Engineer: The target is a DUF2470 domain-containing protein from Actinomycetes.

Target sequence: MTGRPHRTAPDDAGHPSDADPGKPLDADAGQPFDADTVHAVCRHMNADHADDSLLICRTLGGCPDATRARATGLDADGMDFAVAVAGIEVPVRIPFARRISERAEIRQEVVRMYEQACDALGVPPRSAERNSRSRPGLK

Starting minibinder: MSLSEEELKRIIEERIGEEIVEEVKRELGEEFDEEVAKEVEEIAKKVAGIFANQYWRYVESGDRAELERYDRYLRQFIMNEVEHFRRRRREAAQ

In silico complex, binder last:
């Protein structure tokens, strides 16, 4: 598997300036999220929400037989995943419901996609389970 | 009388599967024997629908960014498979 190599966690020492060959200005006009934000979101998804990513990719991503899903990037219009299907890793894009510009909207879109995935599968979302957990159990 | 959306998606999926086989064959050359061809055809059947869904986003939107992403992802996938078969052949030759 060959991933994009420009996202390793090293120092970016001394990138002097006016020609940035790693940044396709024309293809990504108006990108609102810096690389540190994208990386932090993907790491959080992969560390704490891998099951949610899998549900989203199985439904919204059109990969019902997926066995793993790893967030690999995002931009204003959607999120990217590496999805395992029958032992084969496939890159998959899941668009947001609309173009976004704020970090808080990333969380809102991930929650919306997760809830949409749960609805498509006929299972209750985790927030509904959390609410019902507060039952007082005693007389 | 026109093709239904579902029928058109199936045609696109079939063409993507054929493209995967053709491109892997082109890259491997003589290493693309009958056993590899059978394996690549099965792989293509399993993944072509996923790529067809991504291509369909371009069909619906006309957004060239969606087409460019589809092209990058498909090429990345094809070259990863080519490298898999090249590595397997090198290991078998030891």
């Amino acid at each position: 598997m060959t991933g994009r190599p420009h996202r390793t966690a090293p120092d970016d020492a001394g990138h002097p300036s006016d020609a940035d060959p790693g940044k396709p200005l024309d293809a990504d006009a108006g990108q609102p999220f810096d690389a540190d934000t994208v990386h932090a979101v993907c790491r959080h998804m992969n560390a704490d929400h891998a099951d949610d990513s899998l549900l989203i990719c199985r439904t919204l991503g059109g990969c019902p037989d997926a066995t793993r899903a790893r967030a690999t990037g995002l931009d204003a219009d959607g999120m990217d995943f590496a999805v395992a299907v029958a032992g084969i890793e496939v890159p998959v894009r899941i668009p947001f419901a609309r173009r976004i510009s704020e970090r808080a909207e990333i969380r809102q879109e991930v929650v919306r996609m997760y809830e949409q995935a749960c609805d498509a599968l006929g299972v209750p979302p985790r927030s509904a389970e959390r609410n019902s957990r507060s039952r007082p159990g005693l007389k | 009388m026109s093709l239904s959306e579902e029928e058109l998606k199936r045609i696109i999926e079939e063409r993507i599967g054929e493209e995967i086989v053709e491109e892997v064959k082109r890259e491997l050359g003589e290493e693309f024997d009958e056993e590899v061809a059978k394996e690549v055809e099965e792989i293509a059947k399993k993944v072509a629908g996923i790529f067809a869904n991504q291509y369909w986003r371009y069909v619906e939107s006309g957004d060239r960014a969606e087409l460019e992403r589809y092209d990058r992802y498909l090429r990345q996938f094809i070259m990863n498979e080519v490298e898999h078969f090249r590595r397997r052949r090198r290991e078998a030759a030891q």

Analyst: Every structure and binding effect here comes from computer prediction, not measurement.

Engineer: What does G17I+V47P do to the binder?

Analyst: Predicted affinity falls sharply, and no reliable binding arrangement emerges. Binder Val47, in helix 2, lay against target Ile88 and Val90, while Gly17 in helix 1 had no stable contact. Proline may disrupt helix 2, though the two swaps can't be separated.

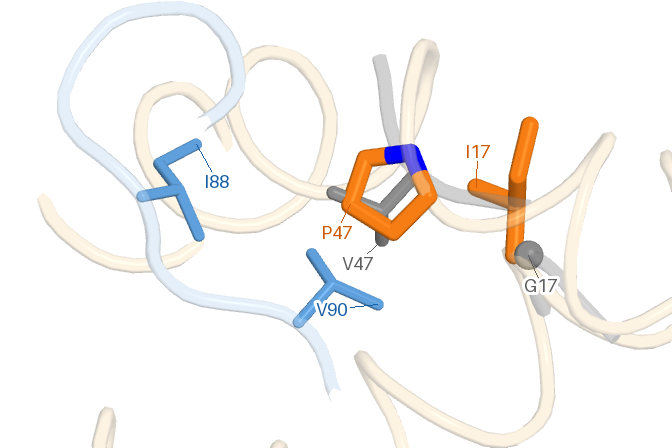
V47P and G17I overlaid on the parent pose near target Ile88 and Val90, with old side chains gray, new ones orange and target residues blue. Each close-up shows one of several predicted models, with close polar atoms joined by dashes; only those that persist from model to model count as bonds in the text.

Engineer: And R57D?

Analyst: Computed binding drops steeply, with no dependable pose. Arg57, in binder helix 2, hydrogen-bonded to the backbone of target Arg93 and rested on Pro95. Aspartate is short, negative and unable to donate that bond, so it probably suits this spot poorly.

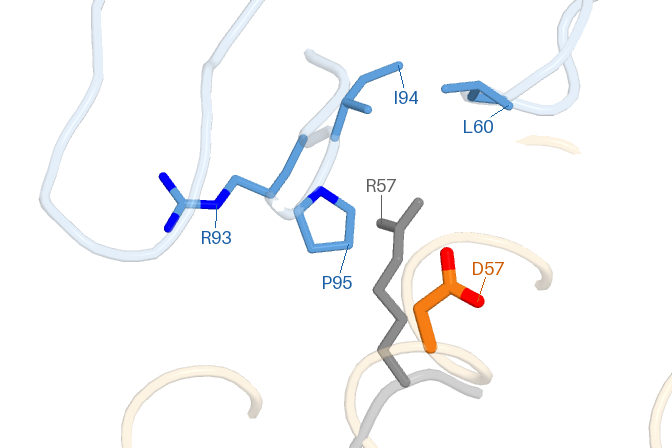
R57D overlaid on the parent pose beside target Arg93 and Pro95.

Engineer: How about I43L+Q54M+Y73F?

Analyst: Predicted affinity falls a long way, and the placement becomes uncertain. In binder helix 2, Ile43 touched target Ile88, and Gln54 hydrogen-bonded to the backbone of target Pro91. Tyr73, in helix 3, bonded to target Asp80. Methionine and phenylalanine keep the bulk but lack those polar groups, a plausible cost.

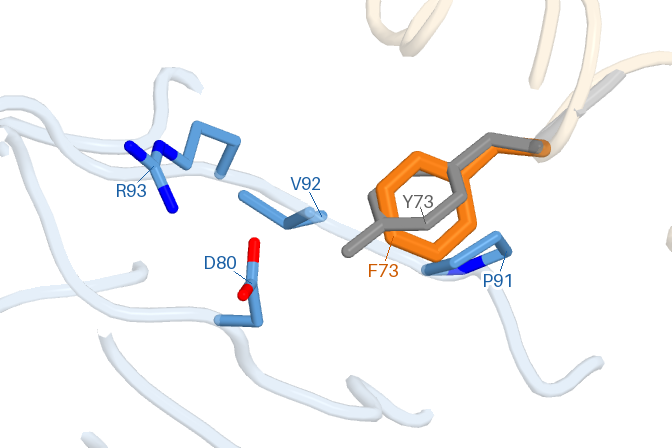
Y73F overlaid on the parent pose near target Asp80 and Pro91 through Arg93.

Engineer: What happens with V47I+R57V?

Analyst: Computed binding goes down, and the binder docks differently. Its Ile47 only grazes target Val85, Ala86 and Ile88, where valine was well seated. Binder Val57 still meets target Pro95 but loses the bond to the Arg93 backbone. Either swap could be responsible.

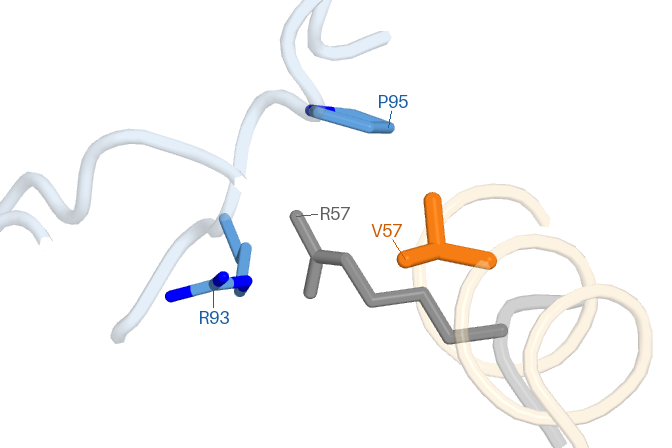
R57V near target Arg93 and Pro95, with the old binder overlaid on the new pose.

Engineer: Take Q54E+R57N+R69M.

Analyst: Predicted affinity is far lower, with no convincing complex. Arg69, in binder helix 3, formed salt bridges with target Asp75 and Asp80, which neutral methionine cannot. The other swaps alter side chains that bonded to the target backbone, so the loss may be shared.

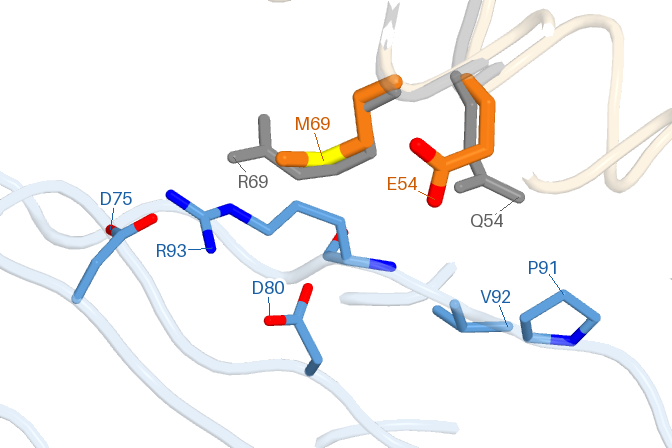
R69M and Q54E overlaid on the parent pose near target Asp75, Asp80 and Pro91.

Engineer: What about I50L alone?

Analyst: Computed binding goes down heavily, and the pose is unresolved. Ile50, in binder helix 2, nestled against target Cys63 and Val90. Leucine is similarly hydrophobic but branches farther from the backbone, so shape seems to matter here.

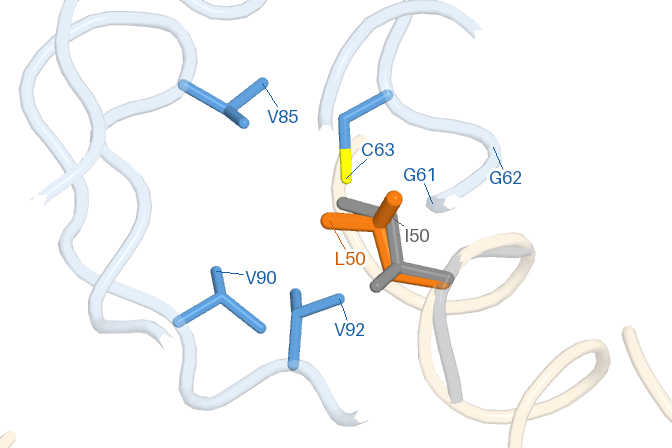
I50L overlaid on the parent pose beside target Cys63 and Val90.

Engineer: And Y73N+Q76N?

Analyst: There is a large fall in predicted affinity, with no trustworthy docking. Binder Tyr73 spread across target Asp80, Pro91, Val92 and Arg93, a surface asparagine is probably too small to cover. Binder Gln76 had no persistent contact, though its swap may contribute.

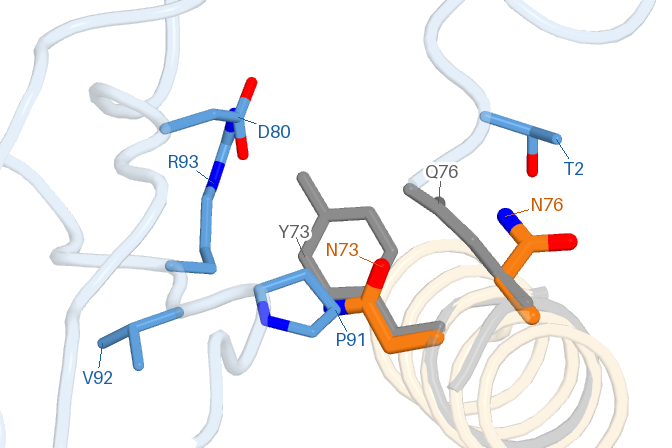
Y73N and Q76N overlaid on the parent pose near target Asp80 and Pro91 through Arg93.

Engineer: How does I43Q+F77K fare?

Analyst: Computed binding plunges, and the binder finds no clear seat. Its Ile43 and Phe77, from helices 2 and 3, both leaned on target Ile88, and Phe77 also covered Val90. Polar and charged replacements likely suit that greasy patch badly.

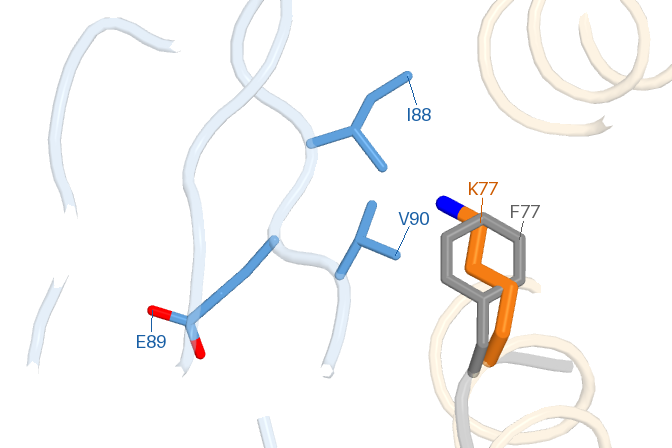
F77K overlaid on the parent pose beside target Ile88, Glu89 and Val90.

Engineer: What does Y73H do?

Analyst: Predicted affinity falls. Binder His73 retains only the contact with target Pro91, giving up Val92, Arg93 and the hydrogen bond to Asp80. The pose shifts, and binder Arg69 also loses its salt bridge to target Asp80. The smaller ring apparently can't match tyrosine's reach.

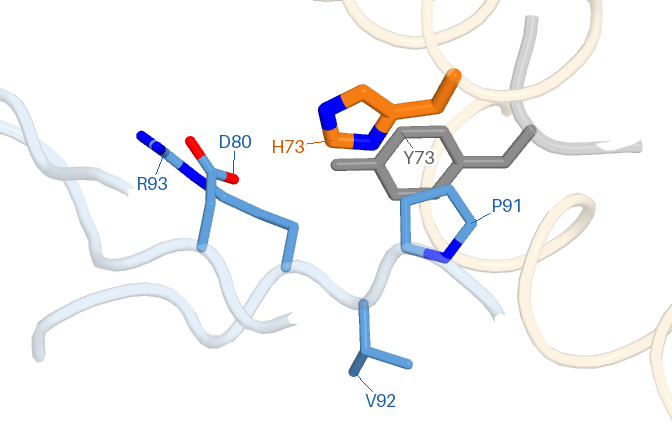
Y73H near target Asp80, Pro91, Val92 and Arg93.

Engineer: And K46M?

Analyst: Computed binding is essentially unchanged. Lys46, in binder helix 2, rested on target Ala86, whereas methionine just brushes Val85, Ala86 and Ile88. As the pose shifts, binder Val47 leaves target Ile88 and binder Arg69 leaves target Asp75. The starting design remains the parent sequence.

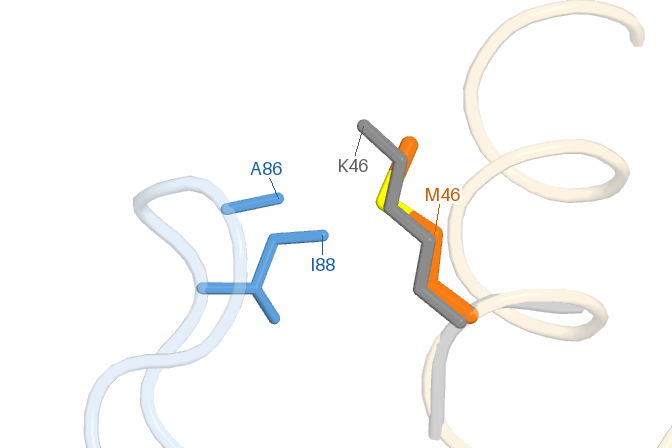
K46M near target Ala86 and Ile88, with the old binder overlaid on the new pose.

Engineer: Next, F51Y+Q76M+E81M.

Analyst: Predicted affinity drops markedly, leaving no credible pose. Phe51, in binder helix 2, sat on target Val90, where an added hydroxyl might be hard to bury. In binder helix 3, Gln76 had no lasting contact and Glu81 skimmed target Ile88. No single cause is established.

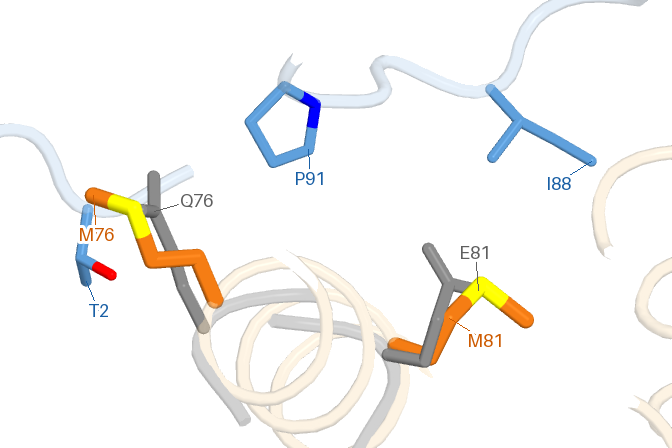
Q76M and E81M overlaid on the parent pose near target Ile88 and Pro91.

Engineer: What about K46A+N80Y+E81K?

Analyst: Down goes computed binding, by a wide margin, and the docking is unsettled. Alanine trims the binder side chain that met target Ala86, tyrosine adds bulk at binder position 80, which had no regular contact, and lysine reverses a charge beside target Ile88. These contacts don't identify a cause.

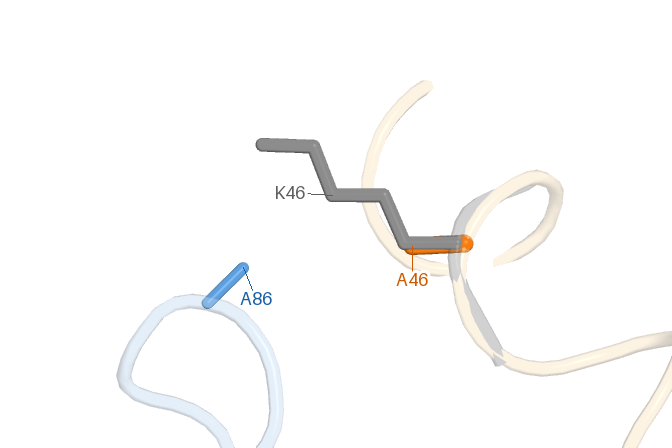
K46A overlaid on the parent pose beside target Ala86.

Engineer: And K46L+W56Y?

Analyst: Predicted affinity rises, making this the new parent sequence. Binder Leu46 rests on target Ala86 as lysine did, and position 56 in helix 2 has no stable contact before or after. The pose shifts, and binder Val47 loses target Ile88. The contacts don't explain the gain, and neither swap can take sole credit.

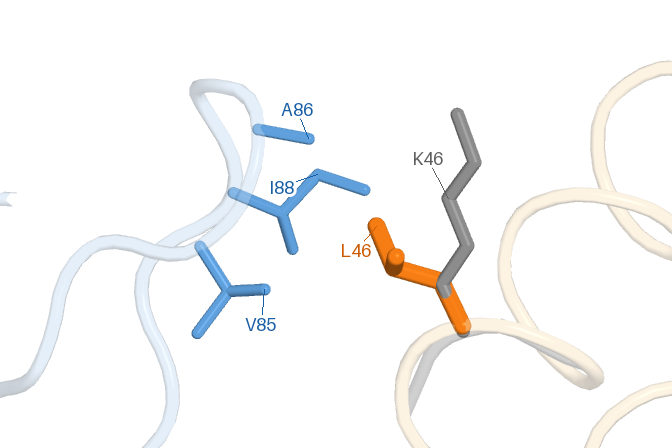
K46L beside target Val85, Ala86 and Ile88.

Engineer: What does E81L do on that parent sequence?

Analyst: Computed binding goes up, and the swap is kept. Binder Leu81 settles against target Ile88, which glutamate hardly reached, plausibly because a hydrocarbon suits that neighbor better than a charge. The pose adjusts: binder Leu46 moves from target Ala86 to Asp65, and binder Val47 from target Val90 to Val85. Binder Ile50 gains target Val92, while binder Ile43 loses target Ile88.

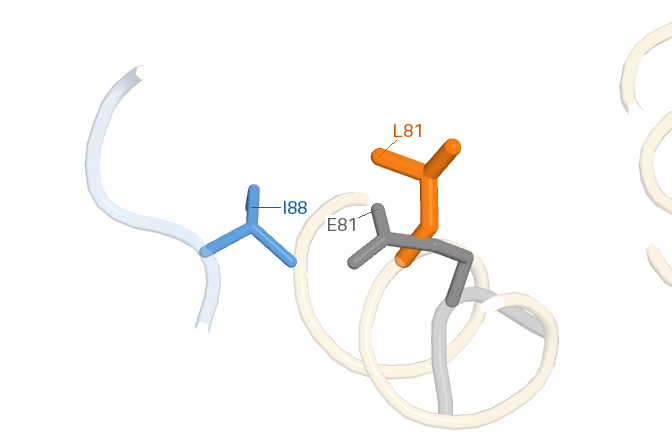
E81L beside target Ile88.

Engineer: How about R57K+Y73W+Q76F?

Analyst: Predicted affinity falls substantially. Binder Lys57 keeps target Pro95 but loses the bond to the Arg93 backbone. Binder Trp73 covers target Asp80 and Pro91 through Arg93 without hydrogen-bonding to Asp80, and binder Phe76 adds target Pro21 to its Pro91 contact. Binder Gln54 regains its backbone bond, while Leu46 and Ile50 lose contacts. The extra aromatic bulk seemingly can't offset the losses.

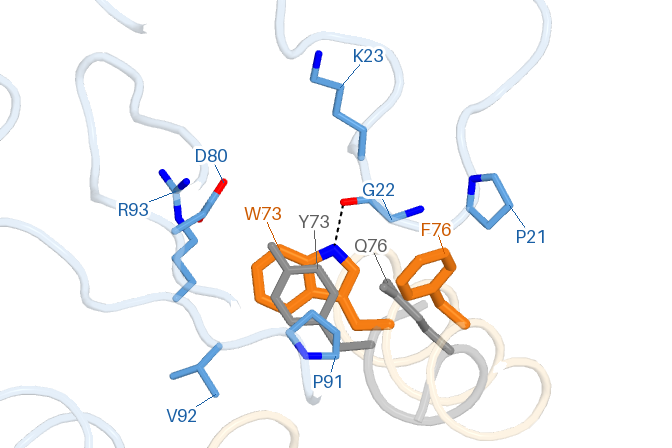
Y73W and Q76F near target Pro21, Asp80 and Pro91 through Arg93.

Engineer: And I50K+Q76A?

Analyst: Computed binding goes down sharply, in a different pose. Binder Lys50 lies against target Asp65 instead of Cys63, Val90 and Val92, and binder Ala76 leaves target Pro91 to graze Leu60 through Gly62. Lysine may fit isoleucine's site poorly, though the alanine could also matter.

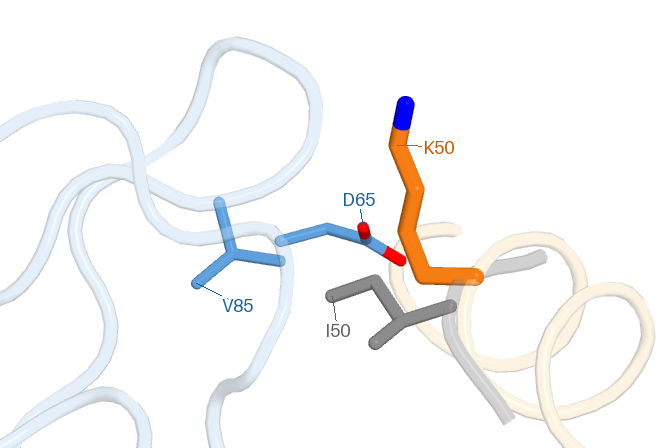
I50K near target Asp65 and Val85, with the old binder overlaid on the new pose.

Engineer: What comes of V24A+A44I+I50E?

Analyst: Predicted affinity rises, and this becomes the parent sequence. Binder Glu50 keeps target Cys63 and Val92, trades Val90 for Gly62, and hydrogen-bonds to the Arg93 backbone. Binder Gln54 bonds to target Pro91 again and binder Ile43 returns to target Ile88, though binder Tyr73 and Gln76 lose some packing. Glutamate's new bond is a plausible reason, but binder Ala24 and Ile44, in helices 1 and 2, could help without any steady target contact.

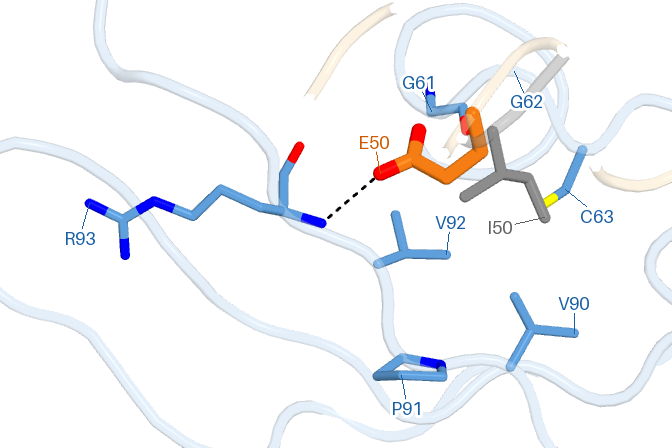
I50E near target Gly62, Cys63, Val92 and Arg93.

Engineer: Then E50L+Y73W+N80D?

Analyst: Computed binding takes a large fall. Binder Leu50 loses the bond to target Arg93 and only skims its surroundings. Binder Trp73 packs more widely but drops the bond to target Asp80. Binder Asn80 had come to bond with the backbone of target Glu89, which aspartate scarcely touches. The pose shifts and binder Gln54 loses its bond too, suggesting these polar links matter together.

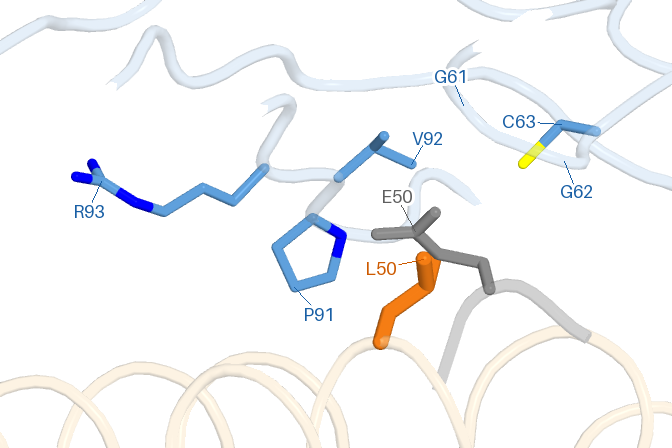
E50L near target Gly62, Cys63, Val92 and Arg93.

Engineer: And E50Y+F51V+Q54P?

Analyst: Predicted affinity falls. Binder Tyr50 spreads over target Gly62 through Pro64, Val85 and Val90, bonding to the backbone of Asp65 instead of Arg93. Binder Val51 hardly reaches target Val90, and Pro54 loses glutamine's contacts and may bend helix 2. The shifted pose restores binder Arg69's salt bridge to target Asp80, apparently not enough to compensate.

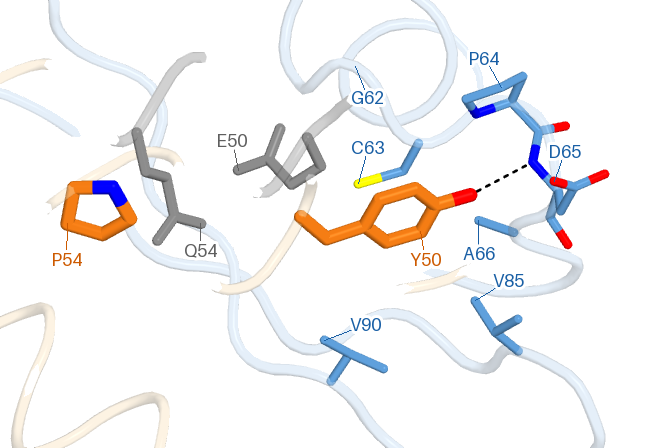
E50Y and Q54P near target Gly62 through Asp65, Val85 and Val90.

Engineer: Which design comes out best overall?

Analyst: The one carrying V24A+A44I+K46L+I50E+W56Y+E81L, with a confidently modelled interface and far higher predicted affinity than the start.

Its sequence: MSLSEEELKRIIEERIGEEIVEEAKRELGEEFDEEVAKEVEEIIKLVAGEFANQYYRYVESGDRAELERYDRYLRQFIMNLVEHFRRRRREAAQ

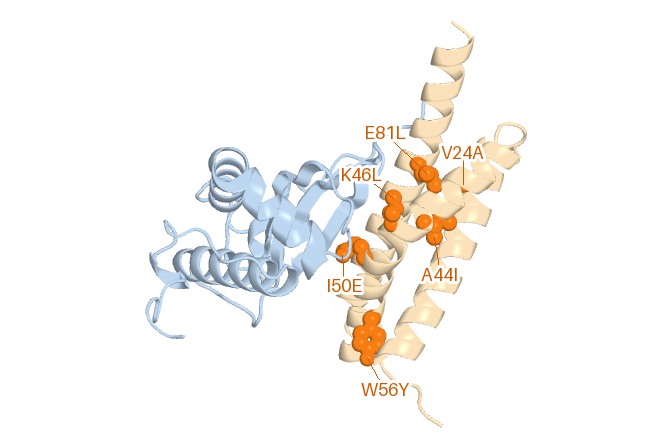
The final complex, with the target pale blue, the binder pale orange and side chains that differ from the start as orange spheres.

Engineer: So what does this target want from a binder?

Analyst: The predictions favor nonpolar cover over target Val85, Ile88 and Val90, supplied by binder Ile43, Leu46, Val47, Phe51 and Phe77, with His84 alongside. Leucine also beats glutamate at binder position 81, although its Ile88 contact isn't evident in the final model.

They favor polar side chains that can reach the target's exposed backbone: binder Glu50 and Arg57 to target Arg93, Gln54 to target Pro91, and Asn80 to target Glu89. At the target's acidic patch, binder Arg69 pairs with Asp75, and binder Tyr73 bonds to Asp80 while resting on Pro91.

Single swaps argue against aspartate at binder position 57, leucine at 50 and histidine at 73. Combined swaps suggest, less firmly, avoiding proline in helix 2, charges against the greasy patch, and added bulk that costs a hydrogen bond.